The target is excinuclease ABC subunit C from the Bacteroidota/Chlorobiota group, possibly just one domain of it.

Target sequence: MAHSVYILQSEENGRYCVGRSQNPERRVEHHNSTSTGFTARCRPWRLVFQQEFSTKDEAIQAEKLLKGWKSRKMTRYVVEGTIDLEERIGDT

Starting antibody Fv: VH: EVQLQESGPSLVKPSQTLSLTCSVTGVPAAYLRGNWIRKFPGNKFEYMGYINEAGTTNYNPSLKSRISFTRDTSKNQFYLKLNSVTTEDTATYYCAIAAPRIWGAGTTVTVSS VL: DVVMTQSPVSLPVSLGDQASISCRSSQSLLRSNGNTYLHWFLQKPGQSPKLLIYKVSNRFSGVPDRFSGSGSGTDFTFKISRVEAEDLGVYFCFQRSGGTYTFGGGTKLEIK

In silico complex, binder last:
């Protein structure tokens, strides 16, 4: 079973949204149609990155790492492939 | 536009120390895990080890007695030293980042008398 | 410590064929956390290696679904369901265990 971390980018202001899903493509449709709050104010969103993890726990750790940086620059490095999330979360 | 470029001597004599530099552009080296890998004649790769974003090193046990990695984040560079080289250390040397997915072009080092 | 044995050394194919590459490790790659850090790379002539499959069976972002990986323990398989010209090159398995990384000897995928 695939567990993916994904990153969306707002076409309105370039901000990122980070999440986890088994189906990132469906999640971007949700963000663009039925989401509320911050996510809705930044529509439309584009899927700019996804990475599959073997376990849900790894995907949770990777999502937490991304969100914990609170840095558009660090998120961009992940989108561009400069930083690898699995390498950063290590072997635990 | 992240780029890695290896530099150093192309010829080293046996028993000498090989010193290589990996210059990084497009991202601060302080954020990176720098990997060193070499490819022998005949398409055989050997992973040499890494230096991570905290400066902690991890070396291939087969090389641990002869190898050291350092970095200078102000110069945006990673360094490799390999002591007491022999002709069996003749290889193309690569630095790499991101698991590693992003590799330098490599620099070929020949060890010969 | 871990020796990776990869076969075949050369794999001649016609375009559209299936291709299958085997990699065997000298000891189990199953870690105590339940993960197996076994990856597959492709190196085309004049290029640096590119990651295709990570942790046995996960395709990296942008990798076509004709590429797949499987296996467990000590025995691993990489498959291409229909070989295309852009798939030619040398394939390597790669493992990470205990902070050491080991490559297989490579498989050259080439036209018959």
């Amino acid at each position: 079973m695939a567990h993916s971390v994904y990153i969306l980018q707002s076409e309105e202001n370039g901000r990122y949204c980070v999440g986890r899903s088994q189906n990132p493509e469906r999640r971007v449709e949700h963000h663009n149609s039925t989401s509320t709050g911050f996510t809705a104010r930044c529509r439309p969103w584009r899927l700019v990155f996804q990475q599959e993890f073997s376990t849900k726990d790894e995907a949770i750790q990777a999502e937490k790492l991304l969100k914990g940086w609170k840095s558009r620059k660090m998120t961009r490095y992940v989108v561009e492939g400069t930083i690898d999330l699995e390498e950063r979360i290590g072997d635990t | 536009e992240v780029q890695l470029q290896e530099s150093g001597p192309s010829l080293v004599k046996p028993s000498q120390t090989l010193s290589l530099t990996c210059s990084v552009t497009g991202v601060p080296a302080a954020y990176l895990r720098g990997n060193w890998i070499r490819k022998f004649p005949g398409n055989k790769f050997e992973y040499m080890g890494y230096i991570n974003e905290a400066g902690t090193t991890n070396y291939n046990p087969s090389l641990k007695s002869r190898i050291s990695f350092t970095r200078d984040t102000s110069k945006n560079q990673f360094y490799l030293k390999l002591n007491s080289v022999t002709t069996e250390d003749t290889a193309t040397y690569y630095c790499a980042i991101a698991a590693p997915r992003i590799w330098g072009a490599g620099t070929t080092v020949t060890v010969s008398s | 410590d871990v020796v990776m044995t990869q076969s075949p050394v050369s794999l001649p194919v016609s375009l559209g064929d299936q291709a299958s590459i085997s990699c065997r490790s000298s000891q189990s790659l199953l870690r105590s956390n339940g993960n197996t850090y076994l990856h597959w790379f492709l190196q085309k002539p004049g290029q640096s290696p590119k990651l295709l499959i990570y942790k046995v069976s996960n395709r990296f972002s942008g990798v076509p679904d004709r590429f797949s990986g499987s296996g467990s323990g000590t025995d691993f398989t990489f498959k291409i369901s229909r070989v295309e010209a852009e798939d030619l090159g040398v394939y390597f398995c790669f493992q990470r265990s205990g902070g050491t990384y080991t490559f297989g000897g490579g498989t050259k995928l080439e036209i018959k």

All structures and outcomes here are computed rather than measured, with a model's score standing in for binding.

What happens when H:Tyr31Ser, H:Ala99Arg and L:Asn35Tyr are made together? The candidate scores below the starting design. (H: and L: mark the heavy and light chains, target residues have no prefix, and each chain is numbered sequentially.) Originally, H:Tyr31 in CDR-H1 rests against Met74 and Tyr77, H:Ala99 in CDR-H3 fits against Asp84 with a backbone hydrogen bond to Glu87, and L:Asn35 in CDR-L1 grazes Ser54 and Glu58. The candidate has no reliable pose, so its contacts cannot be compared.

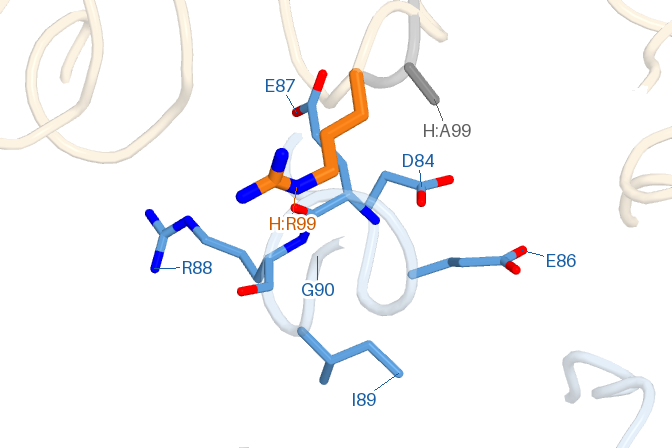
H:Ala99Arg is overlaid on the earlier pose near Asp84, Glu86 and Glu87, with the old side chain gray, the new one orange and target residues blue. These views use one predicted model apiece and draw its polar contacts as dashes; some don't hold up in repeat predictions, and the text doesn't count them.

How do H:Glu53Gln, H:Arg101Leu and L:Asn35Gln fare? This candidate is far inferior by the score. It removes the charges behind two salt bridges, from H:Glu53 in CDR-H2 to Arg88 and from H:Arg101 in CDR-H3 to Asp84. Leucine also cannot reproduce arginine's hydrogen bond to the Gly81 backbone. These losses may matter, but the new pose is too uncertain to tell.

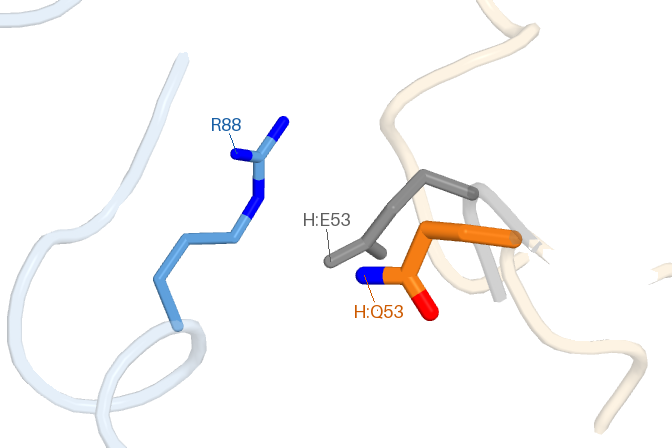
H:Glu53Gln is overlaid on the earlier pose beside Arg88.

What does H:Arg33Lys do alone? It scores about level with the start and is set aside. The arginine, in CDR-H1, lies against Glu87. Lysine keeps that contact and adds salt bridges to Glu87 and Asp91, so extra charge pairs need not improve predicted binding.

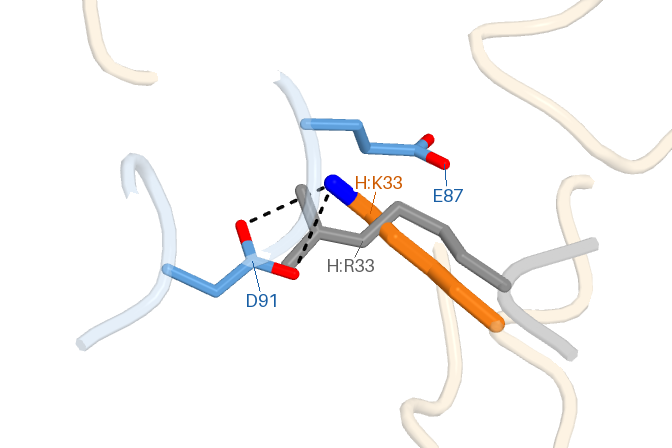
H:Arg33Lys is shown with Glu87 and Asp91.

What about H:Glu53Arg, H:Ala99Met and L:Arg96Phe? The score is essentially unchanged, and the start remains the parent sequence. H:Arg53 pairs with Asp91 but puts a positive charge beside Arg88, the glutamate's former partner. H:Met99 keeps alanine's contacts, and neither side chain at L:96 steadily engages the target. As the pose shifts, H:Arg33 gains a salt bridge to Glu87, while hydrogen bonds from H:Tyr31 to Arg88 and H:Arg101 to Gly81 disappear. Gains and losses may cancel.

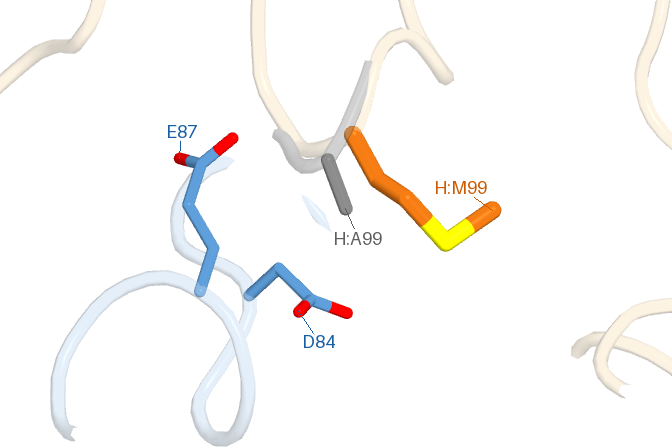
H:Ala99Met is shown with Asp84 and Glu87.

Where does H:Glu53Tyr land? It scores far above the start and becomes the parent sequence. Tyrosine gives up the salt bridge to Arg88 but lies against both Arg88 and Asp91. The pose adjusts: H:Arg33 gains a salt bridge to Glu87 and H:Asn52 meets Asp91, while H:Tyr31 loses its Tyr77 contact and backbone hydrogen bond to Arg88. A broad, neutral ring plausibly suits this spot because it can cover an arginine without bringing negative charge into an otherwise acidic patch.

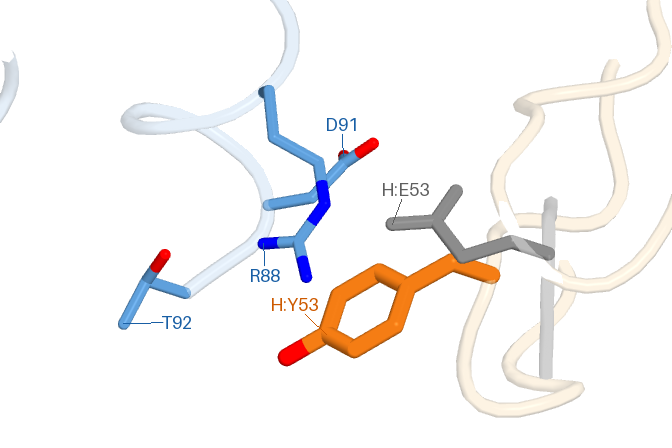
H:Glu53Tyr appears beside Arg88, Asp91 and Thr92.

What is the effect of H:Asn58Tyr? The candidate scores on a par with the parent sequence and is not kept. Neither side chain at this CDR-H2 position makes lasting contact with the target, although H:Tyr31 regains its contact with Tyr77.

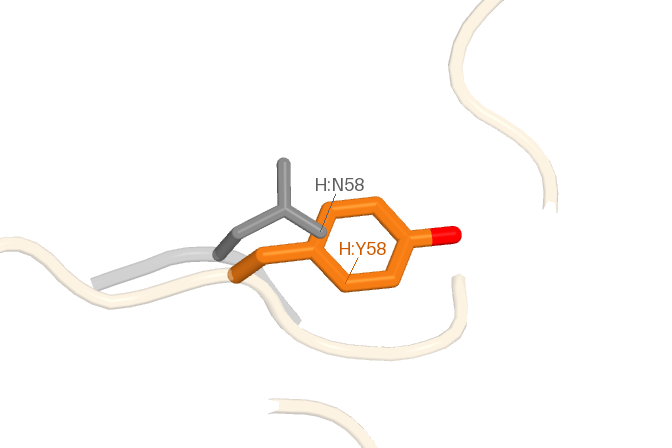
H:Asn58Tyr is shown with no target residue close enough to draw.

How does the combination of H:Tyr31Trp, H:Arg33Tyr and H:Ala99Val compare? It scores far below the parent sequence. H:Trp31 stays on Met74 and adds a backbone hydrogen bond to Arg88. H:Tyr33 hydrogen-bonds to Asp91 but cannot form arginine's salt bridges to Glu87 and Asp91, and H:Val99 touches Glu87 without alanine's backbone hydrogen bond. H:Asn52 and H:Tyr53 also leave Asp91, and L:Tyr37 loses its hydrogen bond to Glu86. Poorer pairing with these acids is a likely cause, though no single replacement is isolated.

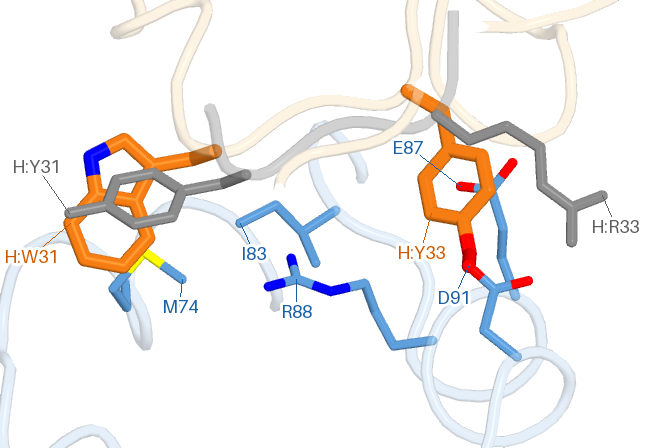
H:Tyr31Trp and H:Arg33Tyr are shown with Met74, Ile83, Glu87, Arg88 and Asp91.

What comes of L:Asn35Asp? The score barely moves, and the parent sequence stays. Here asparagine hydrogen-bonds to Ser54 and Glu86. Aspartate keeps only the Ser54 bond and sits near the like charges of Glu58 and Glu86. The contacts do not explain why this is tolerated.

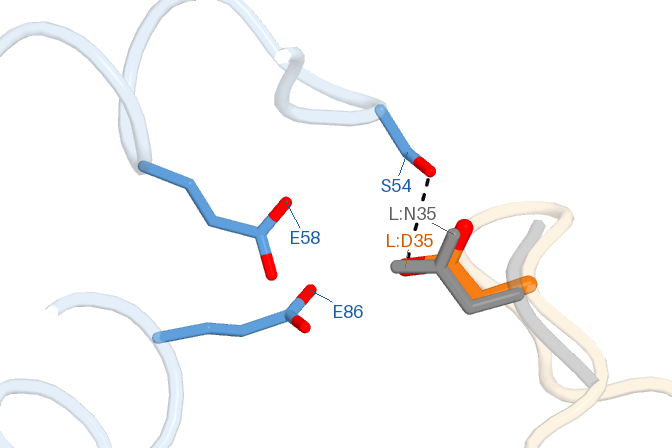
L:Asn35Asp appears among Ser54, Glu58 and Glu86.

And H:Arg33Val with H:Tyr53Phe and H:Ala98Gln? By the score, this candidate is far inferior, and it cannot be placed on the target with confidence. Valine cannot form salt bridges with Glu87 and Asp91, while phenylalanine keeps the ring that lay on Arg88 and Asp91 but lacks the hydroxyl. Glutamine might crowd the spot where H:Ala98 brushes Gly81, Thr82, Asp84 and Glu87.

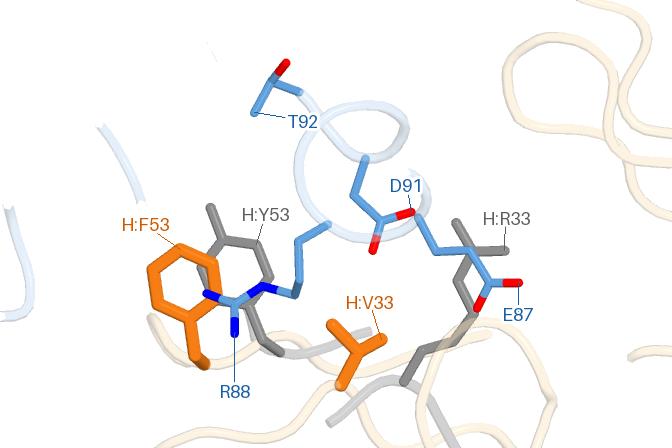
H:Tyr53Phe and H:Arg33Val are shown with Glu87, Arg88, Asp91 and Thr92.

What do H:Val27Glu, H:Ile102Tyr and L:Tyr37Asn produce? Their candidate scores far below the parent sequence. It puts a charge where H:Val27 nestles against Tyr77 and Thr82, adds bulk where H:Ile102 skims Gly81 and Thr82, and shortens the CDR-L1 side chain that hydrogen-bonds to Glu86. Any of these could hurt, and no dependable pose emerges to distinguish them.

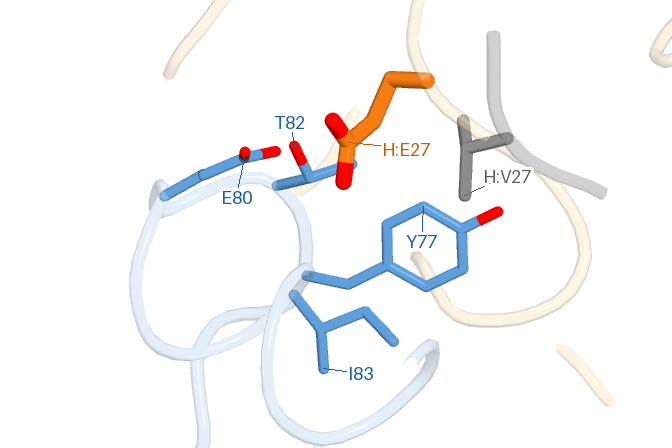
H:Val27Glu is overlaid on the earlier pose near Tyr77, Glu80, Thr82 and Ile83.

How does H:Arg33Lys behave with H:Tyr53 present? It is inferior to the parent sequence by the score. In this background arginine already forms salt bridges with Glu87 and Asp91, whereas lysine merely touches Glu87. H:Asn52 also loses Asp91, though H:Tyr31 recovers its backbone hydrogen bond to Arg88. The same replacement was neutral earlier, so its effect appears to depend on its neighbours.

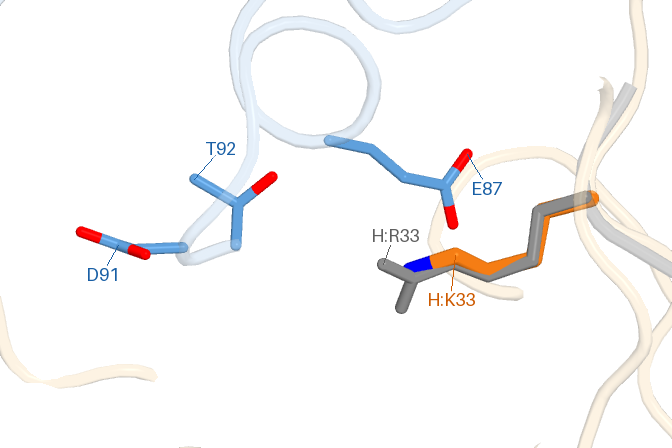
H:Arg33Lys appears beside Glu87, Asp91 and Thr92.

What follows from H:Gly26Ser, H:Val27Ile, H:Pro28Gly and H:Tyr53Pro? The candidate scores below the parent sequence and adopts a different pose. The CDR-H1 stretch leaves Tyr77 and Thr82: H:Ser26 hydrogen-bonds to Glu25, H:Ile27 grazes it, and H:Gly28 makes a backbone hydrogen bond to Gln50. H:Pro53 meets Phe49 instead of Arg88 and Asp91. Moving glycines and prolines alters backbone flexibility, which may disfavor the loop shapes that fit the original site.

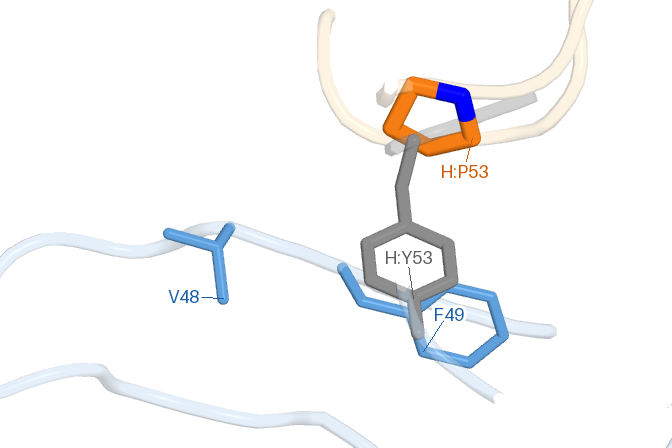
H:Tyr53Pro is shown near Val48 and Phe49, with the old binder overlaid on the new pose.

How do H:Asn52His, H:Tyr53Phe, H:Arg101Lys and L:Asn35Thr perform? Together they are inferior by the score. H:His52 still touches Asp91, and H:Phe53 still covers Arg88 and Asp91. H:Lys101 trades arginine's contact and hydrogen bond with Gly81 for a salt bridge to Asp84, while L:Thr35 keeps Ser54 but loses Glu86. The lost hydrogen bonds may outweigh new contacts elsewhere, from H:Tyr31 to Tyr77 and Arg88 and from L:Lys55 to the Glu52 backbone.

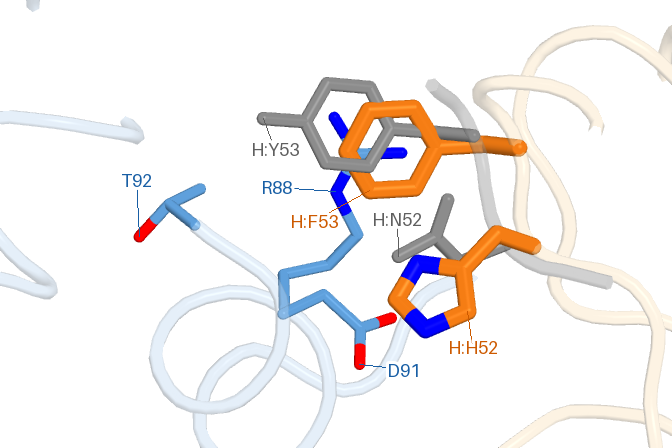
H:Tyr53Phe and H:Asn52His are shown with Arg88, Asp91 and Thr92.

What about H:Leu32Ala, H:Tyr53Ser, L:Gly34Pro and L:Lys55Phe? This candidate scores far below the parent sequence. In a shifted pose, H:Ser53 hydrogen-bonds to Asp91 but leaves Arg88, H:Ala32 loses leucine's glancing contact with Thr82 and Ile83, and L:Pro34 reaches Glu52. The salt bridge from L:Lys55 in CDR-L2 to Glu86 vanishes, as do the one from H:Arg33 to Glu87 and the backbone hydrogen bond from L:Asn33 to Ser54. Losing both charge pairs and the aromatic ring probably contributes.

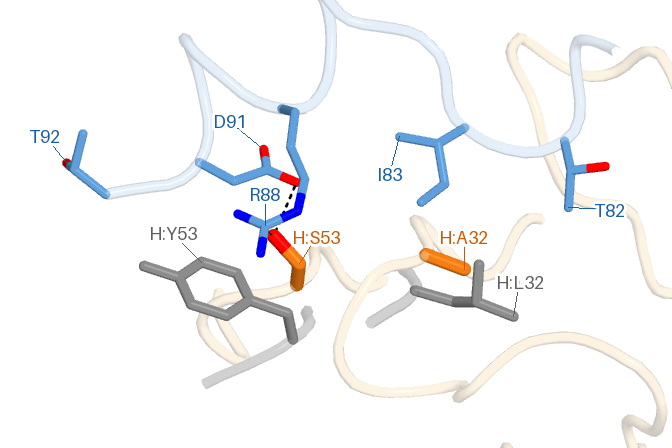
H:Tyr53Ser and H:Leu32Ala appear with Thr82, Ile83, Arg88 and Asp91.

Where do H:Arg33Tyr, H:Arg101Lys and L:Asn35Glu leave the design? It is inferior by the score. H:Tyr33 again exchanges salt bridges for a hydrogen bond to Asp91, and H:Lys101 again swaps Gly81 for Asp84. L:Glu35 engages Ser54 more fully but loses the Glu86 hydrogen bond and brings negative charge near Glu58 and Glu86. H:Tyr31 and H:Ala99 gain contacts, while H:Val27 leaves Thr82 and H:Asn52 and H:Tyr53 leave Asp91. The missing charge at H:33 is a plausible contributor.

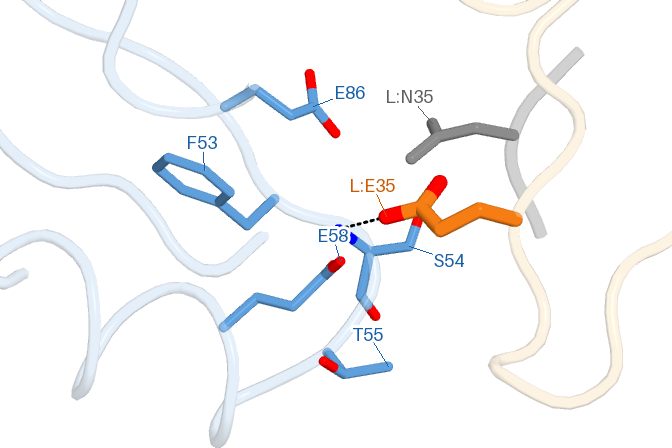
L:Asn35Glu is shown with Phe53, Ser54, Thr55, Glu58 and Glu86.

What does L:Gly98His change? It scores roughly even with the parent sequence and is not carried forward. Neither residue at this CDR-L3 position holds a contact with the target. Nearby L:Arg96 gains a salt bridge to Glu86, to no evident benefit.

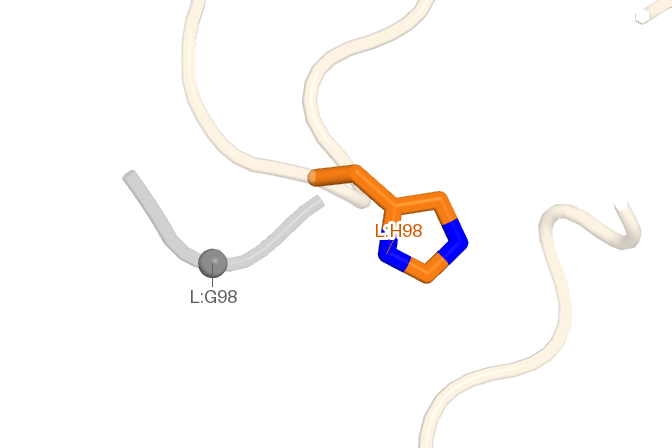
L:Gly98His is shown with no target residue near enough to draw.

How do H:Tyr31Val, H:Arg33Lys, H:Thr57Leu and L:Asn35Asp fare? The candidate is superior by the score, and all four replacements enter the parent sequence. Where tyrosine touched only Met74, H:Val31 fits against Met74, Tyr77 and Ile83 and makes a backbone hydrogen bond to Arg88. H:Lys33 keeps both salt bridges this time, H:Leu57 stays off the target, and L:Asp35 retains Ser54 but not the Glu86 bond.

Elsewhere, H:Ile102 takes over from H:Val27 on Thr82, L:Asn33 meets Glu58 and L:Lys55 settles against Glu86, while H:Asn52 and H:Tyr53 leave Asp91. Compact valine in a hydrophobic patch is an attractive explanation, since H:Arg33Lys alone hurt in this background and L:Asn35Asp was neutral, but no candidate isolates it.

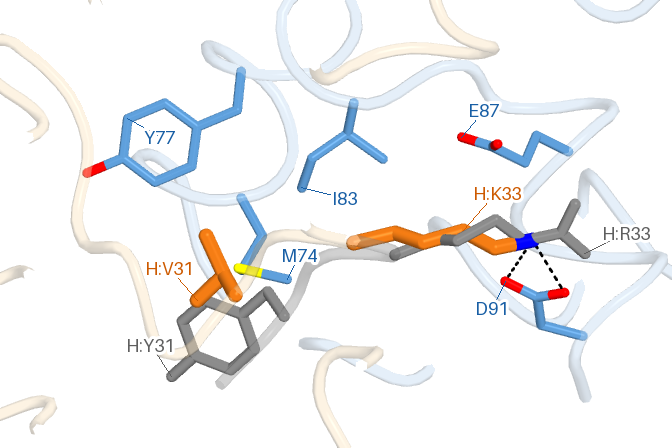
H:Tyr31Val and H:Arg33Lys are shown with Met74, Tyr77, Ile83, Glu87 and Asp91.

What happens with H:Ala54Asp, H:Thr56Asn and L:Arg96Ser? This candidate scores above the parent sequence and takes its place. None of the new side chains steadily contacts the target, and of the old ones only L:Arg96 brushed it, at Glu87. Elsewhere, H:Val27 returns to Thr82 and H:Asn52 hydrogen-bonds to Asp91, while H:Lys33 and L:Lys55 lose some packing but keep their salt bridges. The benefit may be indirect, and the contacts do not reveal which replacement is responsible.

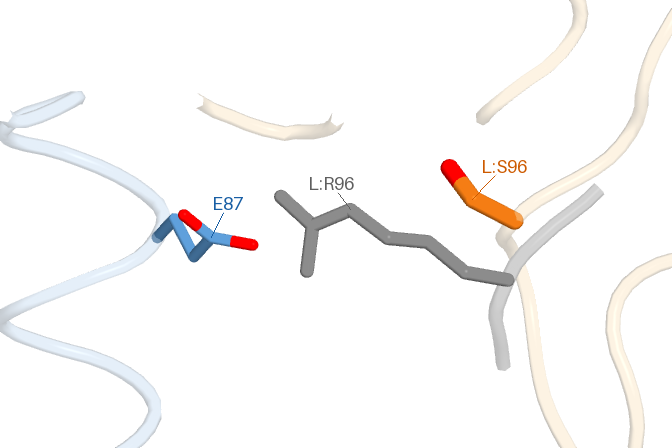
L:Arg96Ser is shown with Glu87.

That candidate is the best overall, scoring far above the start with a confidently predicted interface. It carries H:Tyr31Val, H:Arg33Lys, H:Glu53Tyr, H:Ala54Asp, H:Thr56Asn, H:Thr57Leu, L:Asn35Asp and L:Arg96Ser.

Final sequence: VH: EVQLQESGPSLVKPSQTLSLTCSVTGVPAAVLKGNWIRKFPGNKFEYMGYINYDGNLNYNPSLKSRISFTRDTSKNQFYLKLNSVTTEDTATYYCAIAAPRIWGAGTTVTVSS VL: DVVMTQSPVSLPVSLGDQASISCRSSQSLLRSNGDTYLHWFLQKPGQSPKLLIYKVSNRFSGVPDRFSGSGSGTDFTFKISRVEAEDLGVYFCFQSSGGTYTFGGGTKLEIK

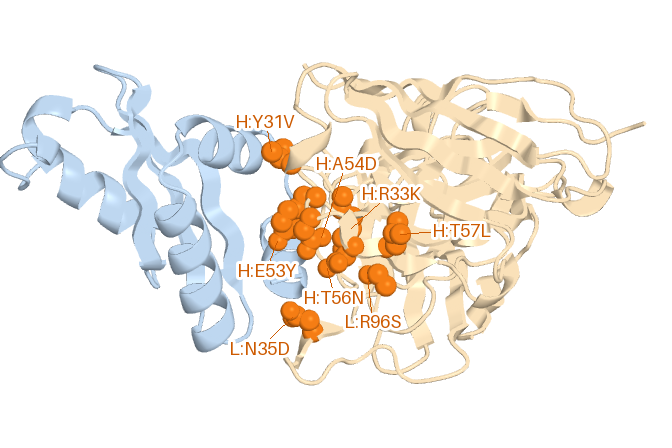
The whole final complex is shown with the target pale blue, the binder pale orange and side chains that differ from the start as orange spheres.

Against this target, the predictions favor compact nonpolar side chains on the patch formed by Met74, Tyr77, Thr82 and Ile83, supplied here by H:Val2, H:Val27, H:Pro28, H:Val31, H:Ala98 and H:Ile102. They favor tyrosine at H:53 against Arg88, the one replacement that gives a large gain alone. Along the acidic stretch they favor positive partners, with H:Arg101 at Asp84 and the Gly81 backbone, L:Lys55 at Glu86, and arginine or lysine at H:33, depending on context, at Glu87 and Asp91. Hydrogen bonds complete the modelled interface, linking H:Asn52 to Asp91, the H:Ala99 backbone to Glu87, L:Tyr37 to Glu86, L:Asn33 to Glu58 and L:Asp35 to Ser54.

The predictions argue against uncharged residues at H:33 or L:55, replacing H:Arg101, a charge at H:27, and rearranging glycines and prolines in the contacting loops, although each warning rests on combined replacements. Adding a ring at H:58 or L:98, away from the target, brings no predicted benefit.